# Fitting a nanobody to an antitoxin domain

How can a binder cover exposed aromatic and aliphatic side chains while satisfying the charged groups beside them? That is the problem at this largely helical site on an antitoxin Xre/MbcA/ParS-like toxin-binding domain-containing protein from Bacteroidota.

Target sequence: MGKLEQYFKGEESWIKYSNLFGEDWTNSNFQLKLLEKCNGKLDIAKVIFYHLGENSLKWMDSNVPALDDLTPLECLNDEKLINRLKECLHRFP

Starting nanobody: QGQLVESGGGLVQPGGSLRLSCADAGSLKSTSVIGWYRQAPGKERELVARINSTGSTIYADFVKGRFTISRDNAKSTLYLQMNSLKPEDTAMYYCAKLAYDWGRWVISYWGQGTRVTVSA

Here is the predicted structure of the unmutated complex.
């Protein structure tokens, strides 16, 4: 089991990917709560919401095997862990 | 457990049309995102189109205007209508889904693929 951040392809690749999302971002009350939970990182929040919808907030607090059993929330406070989260999201279909 | 089965591929002349289907033995109701990907020989798998639970669609730049993704939740089926096909569209086409299972887990599944060949 390798840690995902070692496979992170860089910020340019992430920005290109994350810019695909947001058509369904309407600044709803739910979405704004998600954005706050993502420490204001709109790129991350948009990718999460697009894929998980109403399950987004629950997922933020869930232990995720691909994150080495960290929660997505735990990944937001450290640059290496943010890259782990971004790589996890980039691997979503 | 979800099982995805693609169909509708085949040999078609440039400018022709095909409609791909992806049958999901599980329920599309539990699926947050489902989409189409393709892989040409010697190339990496790339997104063609995806659709989420709210009906929001995303198309790759090369698709714009030619392909249309849709889903029929009652039939648990995803479609890709492919028009104005070009030789560069030749690839194995896969459907894939991301589902939030009733517990806590995000799961991704891939089908076995259906071959599309566009040849003069």

Every structure here, like every gain, loss or tie, is computed rather than measured. Numbering is sequential along each chain, and all changes are in the nanobody. The starting design is the current lead until a variant surpasses it.

## V33I

Problem: V33 in CDR1 rests against the target's H51. What does an extra carbon do?

Solution: Predicted affinity is lower, so valine stays. Isoleucine keeps that contact and also reaches the target's Y50, so the contacts do not explain the decline.

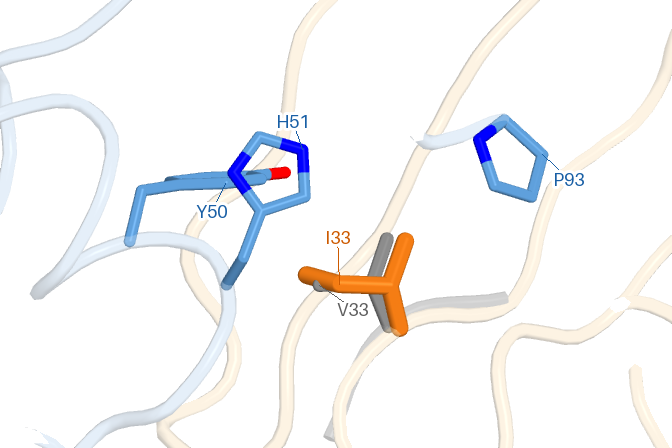
V33I, with the old side chain gray, the new one orange, and target residues Y50, H51 and P93 blue. Throughout, dashed lines are the polar contacts of just the one model drawn; the description keeps to bonds found in a majority of the models.

## I51L + R104H

Problem: What happens when I51 in CDR2 becomes leucine and R104 in CDR3 becomes histidine?

Solution: The variant is far inferior by the score and is dropped. Beforehand, I51 only grazes the target's Y50 and R104 has no steady partner. Afterward, the nanobody cannot be placed reliably, and either change could be responsible.

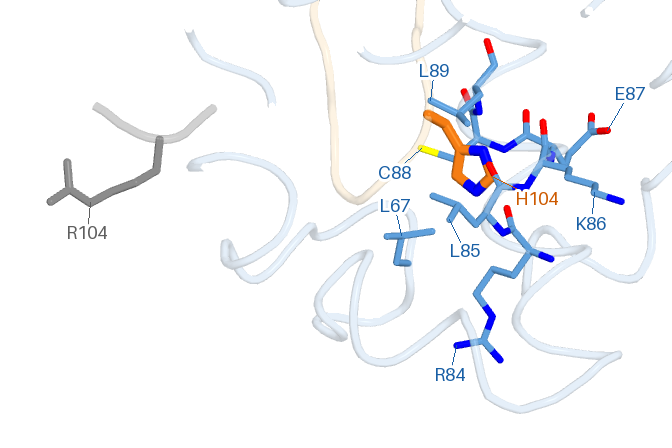
R104H, laid onto the earlier design's pose, near target residues L67 and R84 to L89.

## K97I + L98M

Problem: How does CDR3 fare with isoleucine at 97 and methionine at 98?

Solution: The modelled interaction gets weaker, and neither change is kept. L98 sits against the target's H51, F92 and P93, while K97 brushes that proline. The variant's pose is uncertain, so disturbed packing is only a possible explanation.

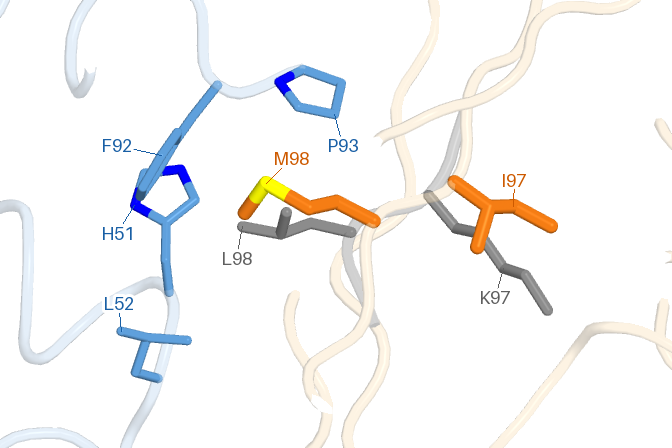
K97I + L98M beside target residues H51, L52, F92 and P93.

## T54R + W102D

Problem: What follows from adding a positive charge to CDR2 and a negative one to CDR3?

Solution: Predicted affinity is higher, making this the current lead. Where T54 hardly meets the target's D24, R54 forms a salt bridge with it, lies against the target's F49, and hydrogen-bonds to the backbone of F49 and Y50. W102 has no steady contact, whereas D102 just reaches the target's K58. The nanobody's R50 also gains hydrogen bonds to the target's Y17 and H51. Complementary charge plausibly helps, though neither change is tested alone.

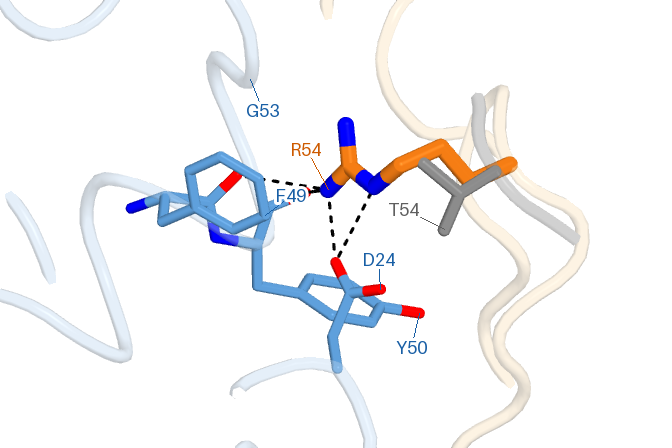
T54R with target residues D24, F49, Y50 and G53.

## I58L + L98S

Problem: What if I58 in CDR2 becomes leucine and L98 becomes a small, polar serine?

Solution: The pair is predicted to be severely damaging and is discarded. L58 keeps the target's L20 and F21 but loses Y50. S98 gives up the target's H51 and F92 and scarcely reaches P93. The nanobody's S32 also loses a hydrogen bond to the H51 backbone. Reduced nonpolar packing at either position could account for this.

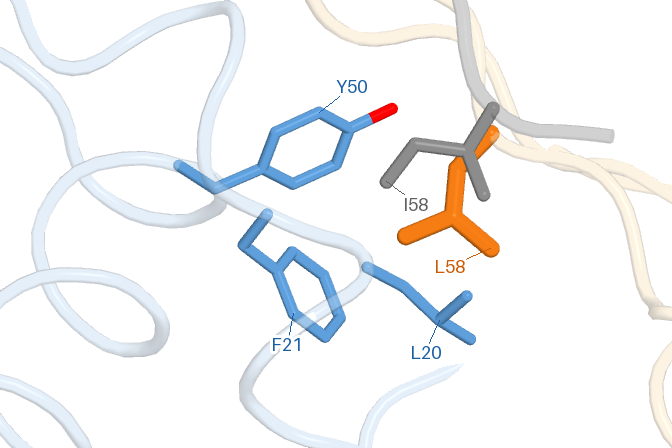
I58L with target residues L20, F21 and Y50.

## S56I

Problem: S56 in CDR2 lies against the target's Y50 and hydrogen-bonds to it through its own backbone. How does isoleucine compare?

Solution: Predicted affinity is much lower, and the current lead stands. No dependable pose emerges, so there are no new contacts to explain why.

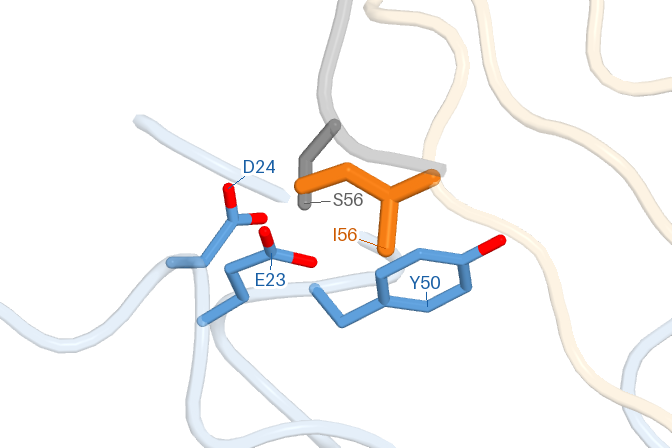
S56I near target residues E23, D24 and Y50.

## S56R

Problem: What about arginine here, near the target's acidic E23 and D24?

Solution: The modelled interaction gets far weaker, so serine remains. Its defined contact with the target's Y50 gives way to an uncertain placement. Nearby opposite charges evidently do not guarantee a gain.

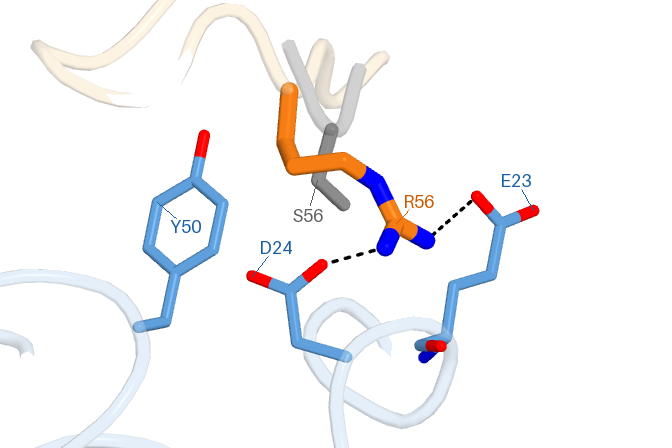
S56R near target residues E23, D24 and Y50.

## W105G

Problem: What does removing the large side chain of W105 in CDR3 do?

Solution: The change is predicted to be advantageous and is carried forward. Neither residue contacts the target steadily. However, the neighboring V106 now meets the target's W59, while the nanobody's S32 loses its hydrogen bond to the target's H51 backbone. Glycine may let the loop settle differently.

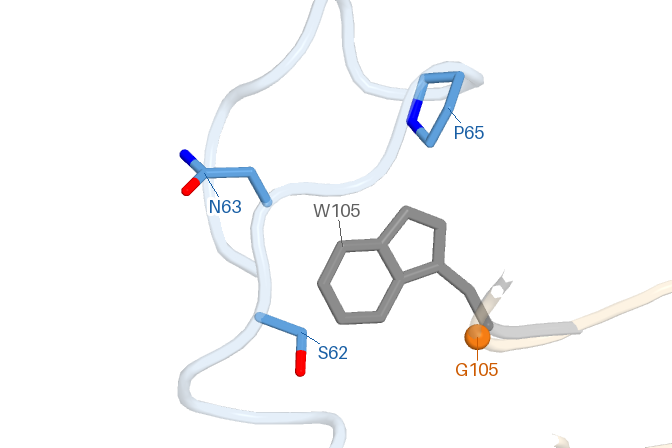
W105G with target residues S62, N63 and P65.

## S32M

Problem: S32 in CDR1 now only skims the target's H51. What does the longer methionine bring?

Solution: Predicted affinity is about the same, and the current lead is retained. M32 leans on the target's L52, and the nanobody's S56 gains a hydrogen bond to the target's D24, without clear net benefit.

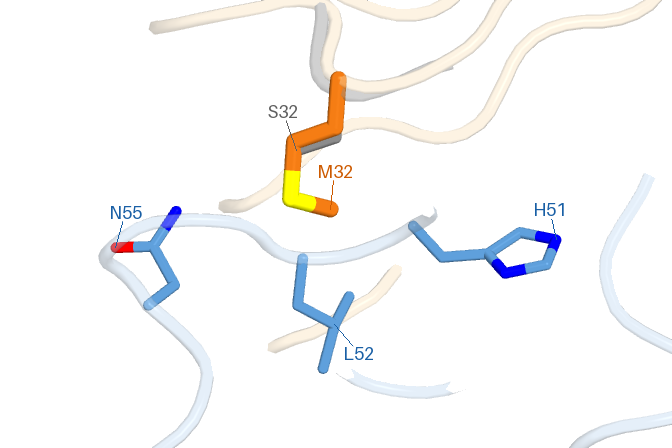
S32M with target residues H51, L52 and N55.

## R54S + L98F

Problem: How does serine at 54 combine with an aromatic ring at 98?

Solution: By the score, this variant is far inferior, and it is set aside. S54 loses the salt bridge to the target's D24, the packing against F49 and the backbone hydrogen bonds. F98 keeps leucine's partners. The nanobody's V106 loses the target's L52, although its R50 gains a hydrogen bond to the target's P93 backbone. The lost arginine contacts may matter, but so may the bulkier ring.

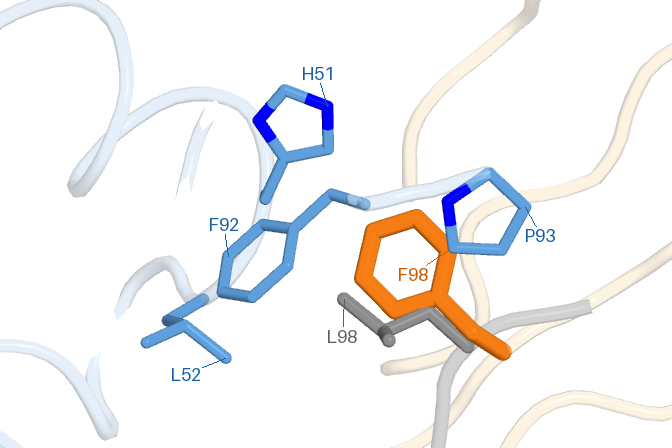
L98F among target residues H51, L52, F92 and P93.

## I51Y

Problem: I51 makes only glancing contact with the target's Y50. What happens with tyrosine?

Solution: The change is predicted to be highly damaging and is not adopted. The pose becomes unreliable. This position usually points into the nanobody fold, so replacing isoleucine may unsettle CDR2.

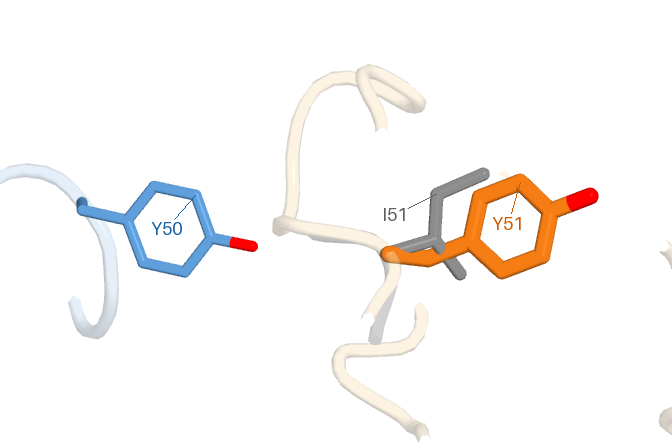
I51Y beside target residue Y50.

## Y100W

Problem: How does a larger aromatic side chain perform at 100 in CDR3?

Solution: It is predicted to be tolerated, with no real gain, so tyrosine stays. Both residues cover the target's N55, K58 and W59, suggesting that either ring suits this surface. The nanobody's A96 also picks up contact with the target's P93.

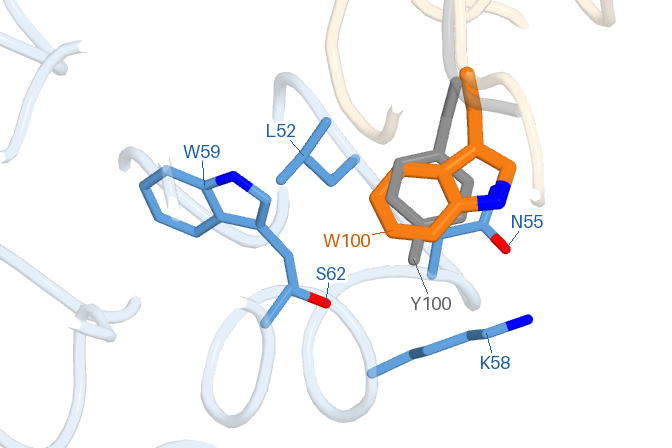
Y100W with target residues L52, N55, K58 and W59.

## S56I

Problem: How does isoleucine at 56 fare in the current lead?

Solution: The modelled interaction gets stronger, and the change is kept. I56 preserves serine's packing and backbone hydrogen bond with the target's Y50 and adds packing against E23 and D24. Only W105G separates this variant from the earlier S56I, so the effect appears to depend on context, though the contacts do not show how.

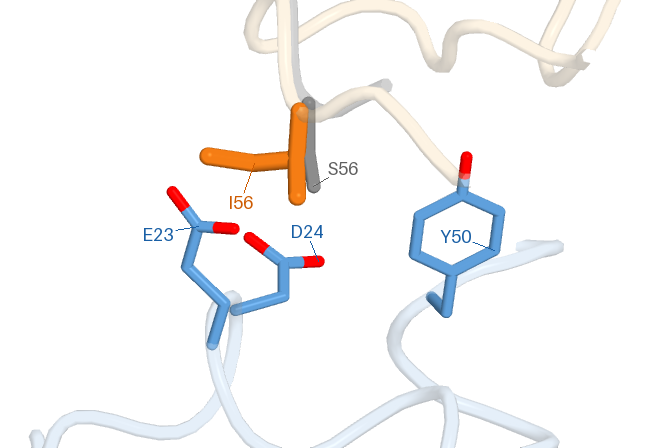
S56I with target residues E23, D24 and Y50.

## N52M + I56Y

Problem: What results from methionine at 52 and tyrosine at 56 in CDR2?

Solution: Predicted affinity is far lower, and both changes are dropped. N52 hydrogen-bonds to the target's D24 and the Y50 backbone, with I56 packed alongside. Methionine lacks asparagine's polar amide, and tyrosine may crowd the site, but without a trustworthy pose both explanations are tentative.

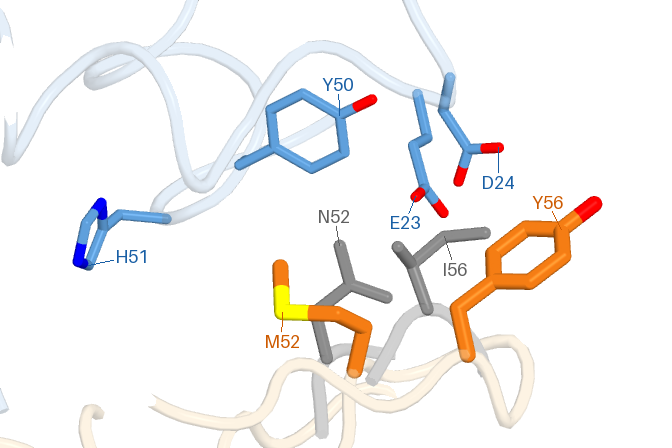
N52M + I56Y near target residues E23, D24, Y50 and H51.

## K29F + I34L

Problem: What do phenylalanine at 29 and leucine at 34 do in CDR1?

Solution: The variant is superior by the score and becomes the current lead. Neither position holds a steady target contact before or after. Elsewhere, the nanobody's Y100 gains the target's L52 and its framework W110 gains the target's P93, while its V33 loses the target's Y50. The pair may act indirectly by adjusting how the nanobody sits.

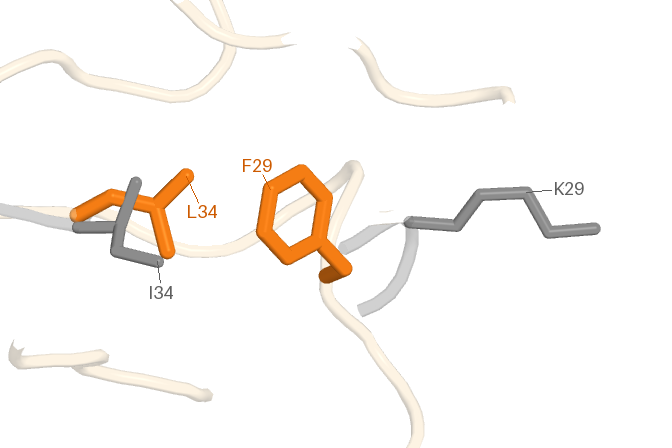
K29F + I34L, with no target residue close enough to be drawn.

## R50L + D102E

Problem: What if R50 in CDR2 becomes leucine and the acid at 102 grows longer?

Solution: The modelled interaction is essentially unchanged, so the current lead holds. L50 keeps the target's Y50 and adds F21, and E102 retains the salt bridge that D102 now makes with the target's K58. The nanobody's Y37, A96 and S108 gain contacts around the target's F92 and P93, while its Y100 loses contact with K58. These shifts may offset one another.

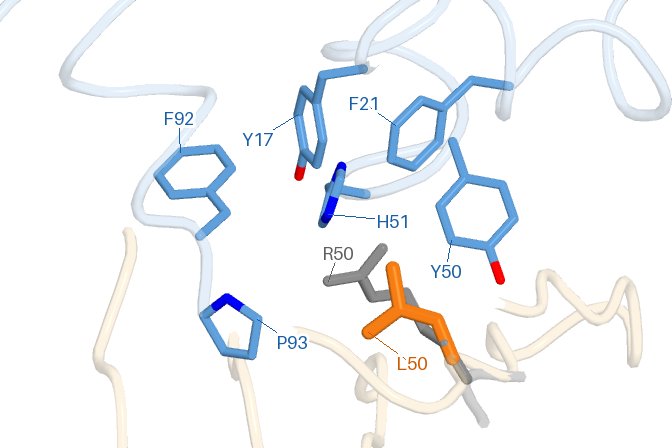
R50L among target residues Y17, F21, Y50, H51, F92 and P93.

## T54R + W102D + W105G + S56I + K29F + I34L

The best design overall carries these changes. It is far superior to the start by the score, and its interface is modelled with confidence.

Final sequence: QGQLVESGGGLVQPGGSLRLSCADAGSLFSTSVLGWYRQAPGKERELVARINSRGITIYADFVKGRFTISRDNAKSTLYLQMNSLKPEDTAMYYCAKLAYDDGRGVISYWGQGTRVTVSA

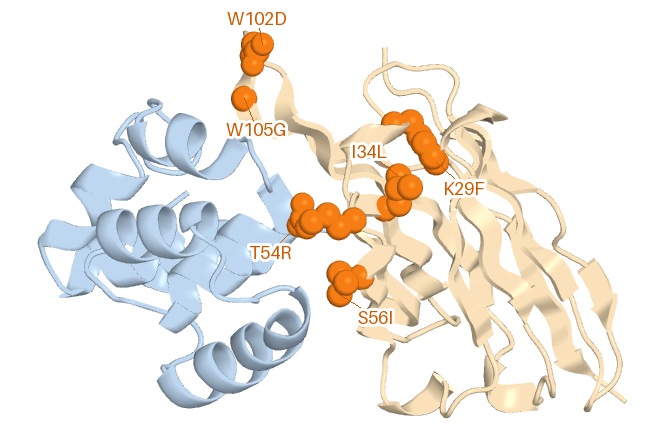
The final complex, with the target pale blue, the nanobody pale orange and the side chains that differ from the start as orange spheres.

## What this target wants

In CDR2, the predictions favor hydrogen-bonding side chains, N52 and the positive R54, facing the target's D24 and nearby backbone. Beside them, I56 and I58 flank the target's Y50, with I58 also covering L20 and F21.

In CDR3, they favor leucine at 98 against the target's F92 and P93, an aromatic ring at 100 over its N55 and W59, an acid at 102 opposite its K58, and glycine over tryptophan at 105. The nanobody's V106 covers the target's L52, W59 and F92, while its Y37, S108 and W110 gather around the target's P93.

The predictions disfavor isoleucine at 33, arginine at 56 and tyrosine at 51. Replacing N52, R54, I58 or L98 also looks risky, although that evidence comes only from paired changes. Extra contacts alone do not ensure higher predicted affinity, so each change needs judging in the sequence that will carry it.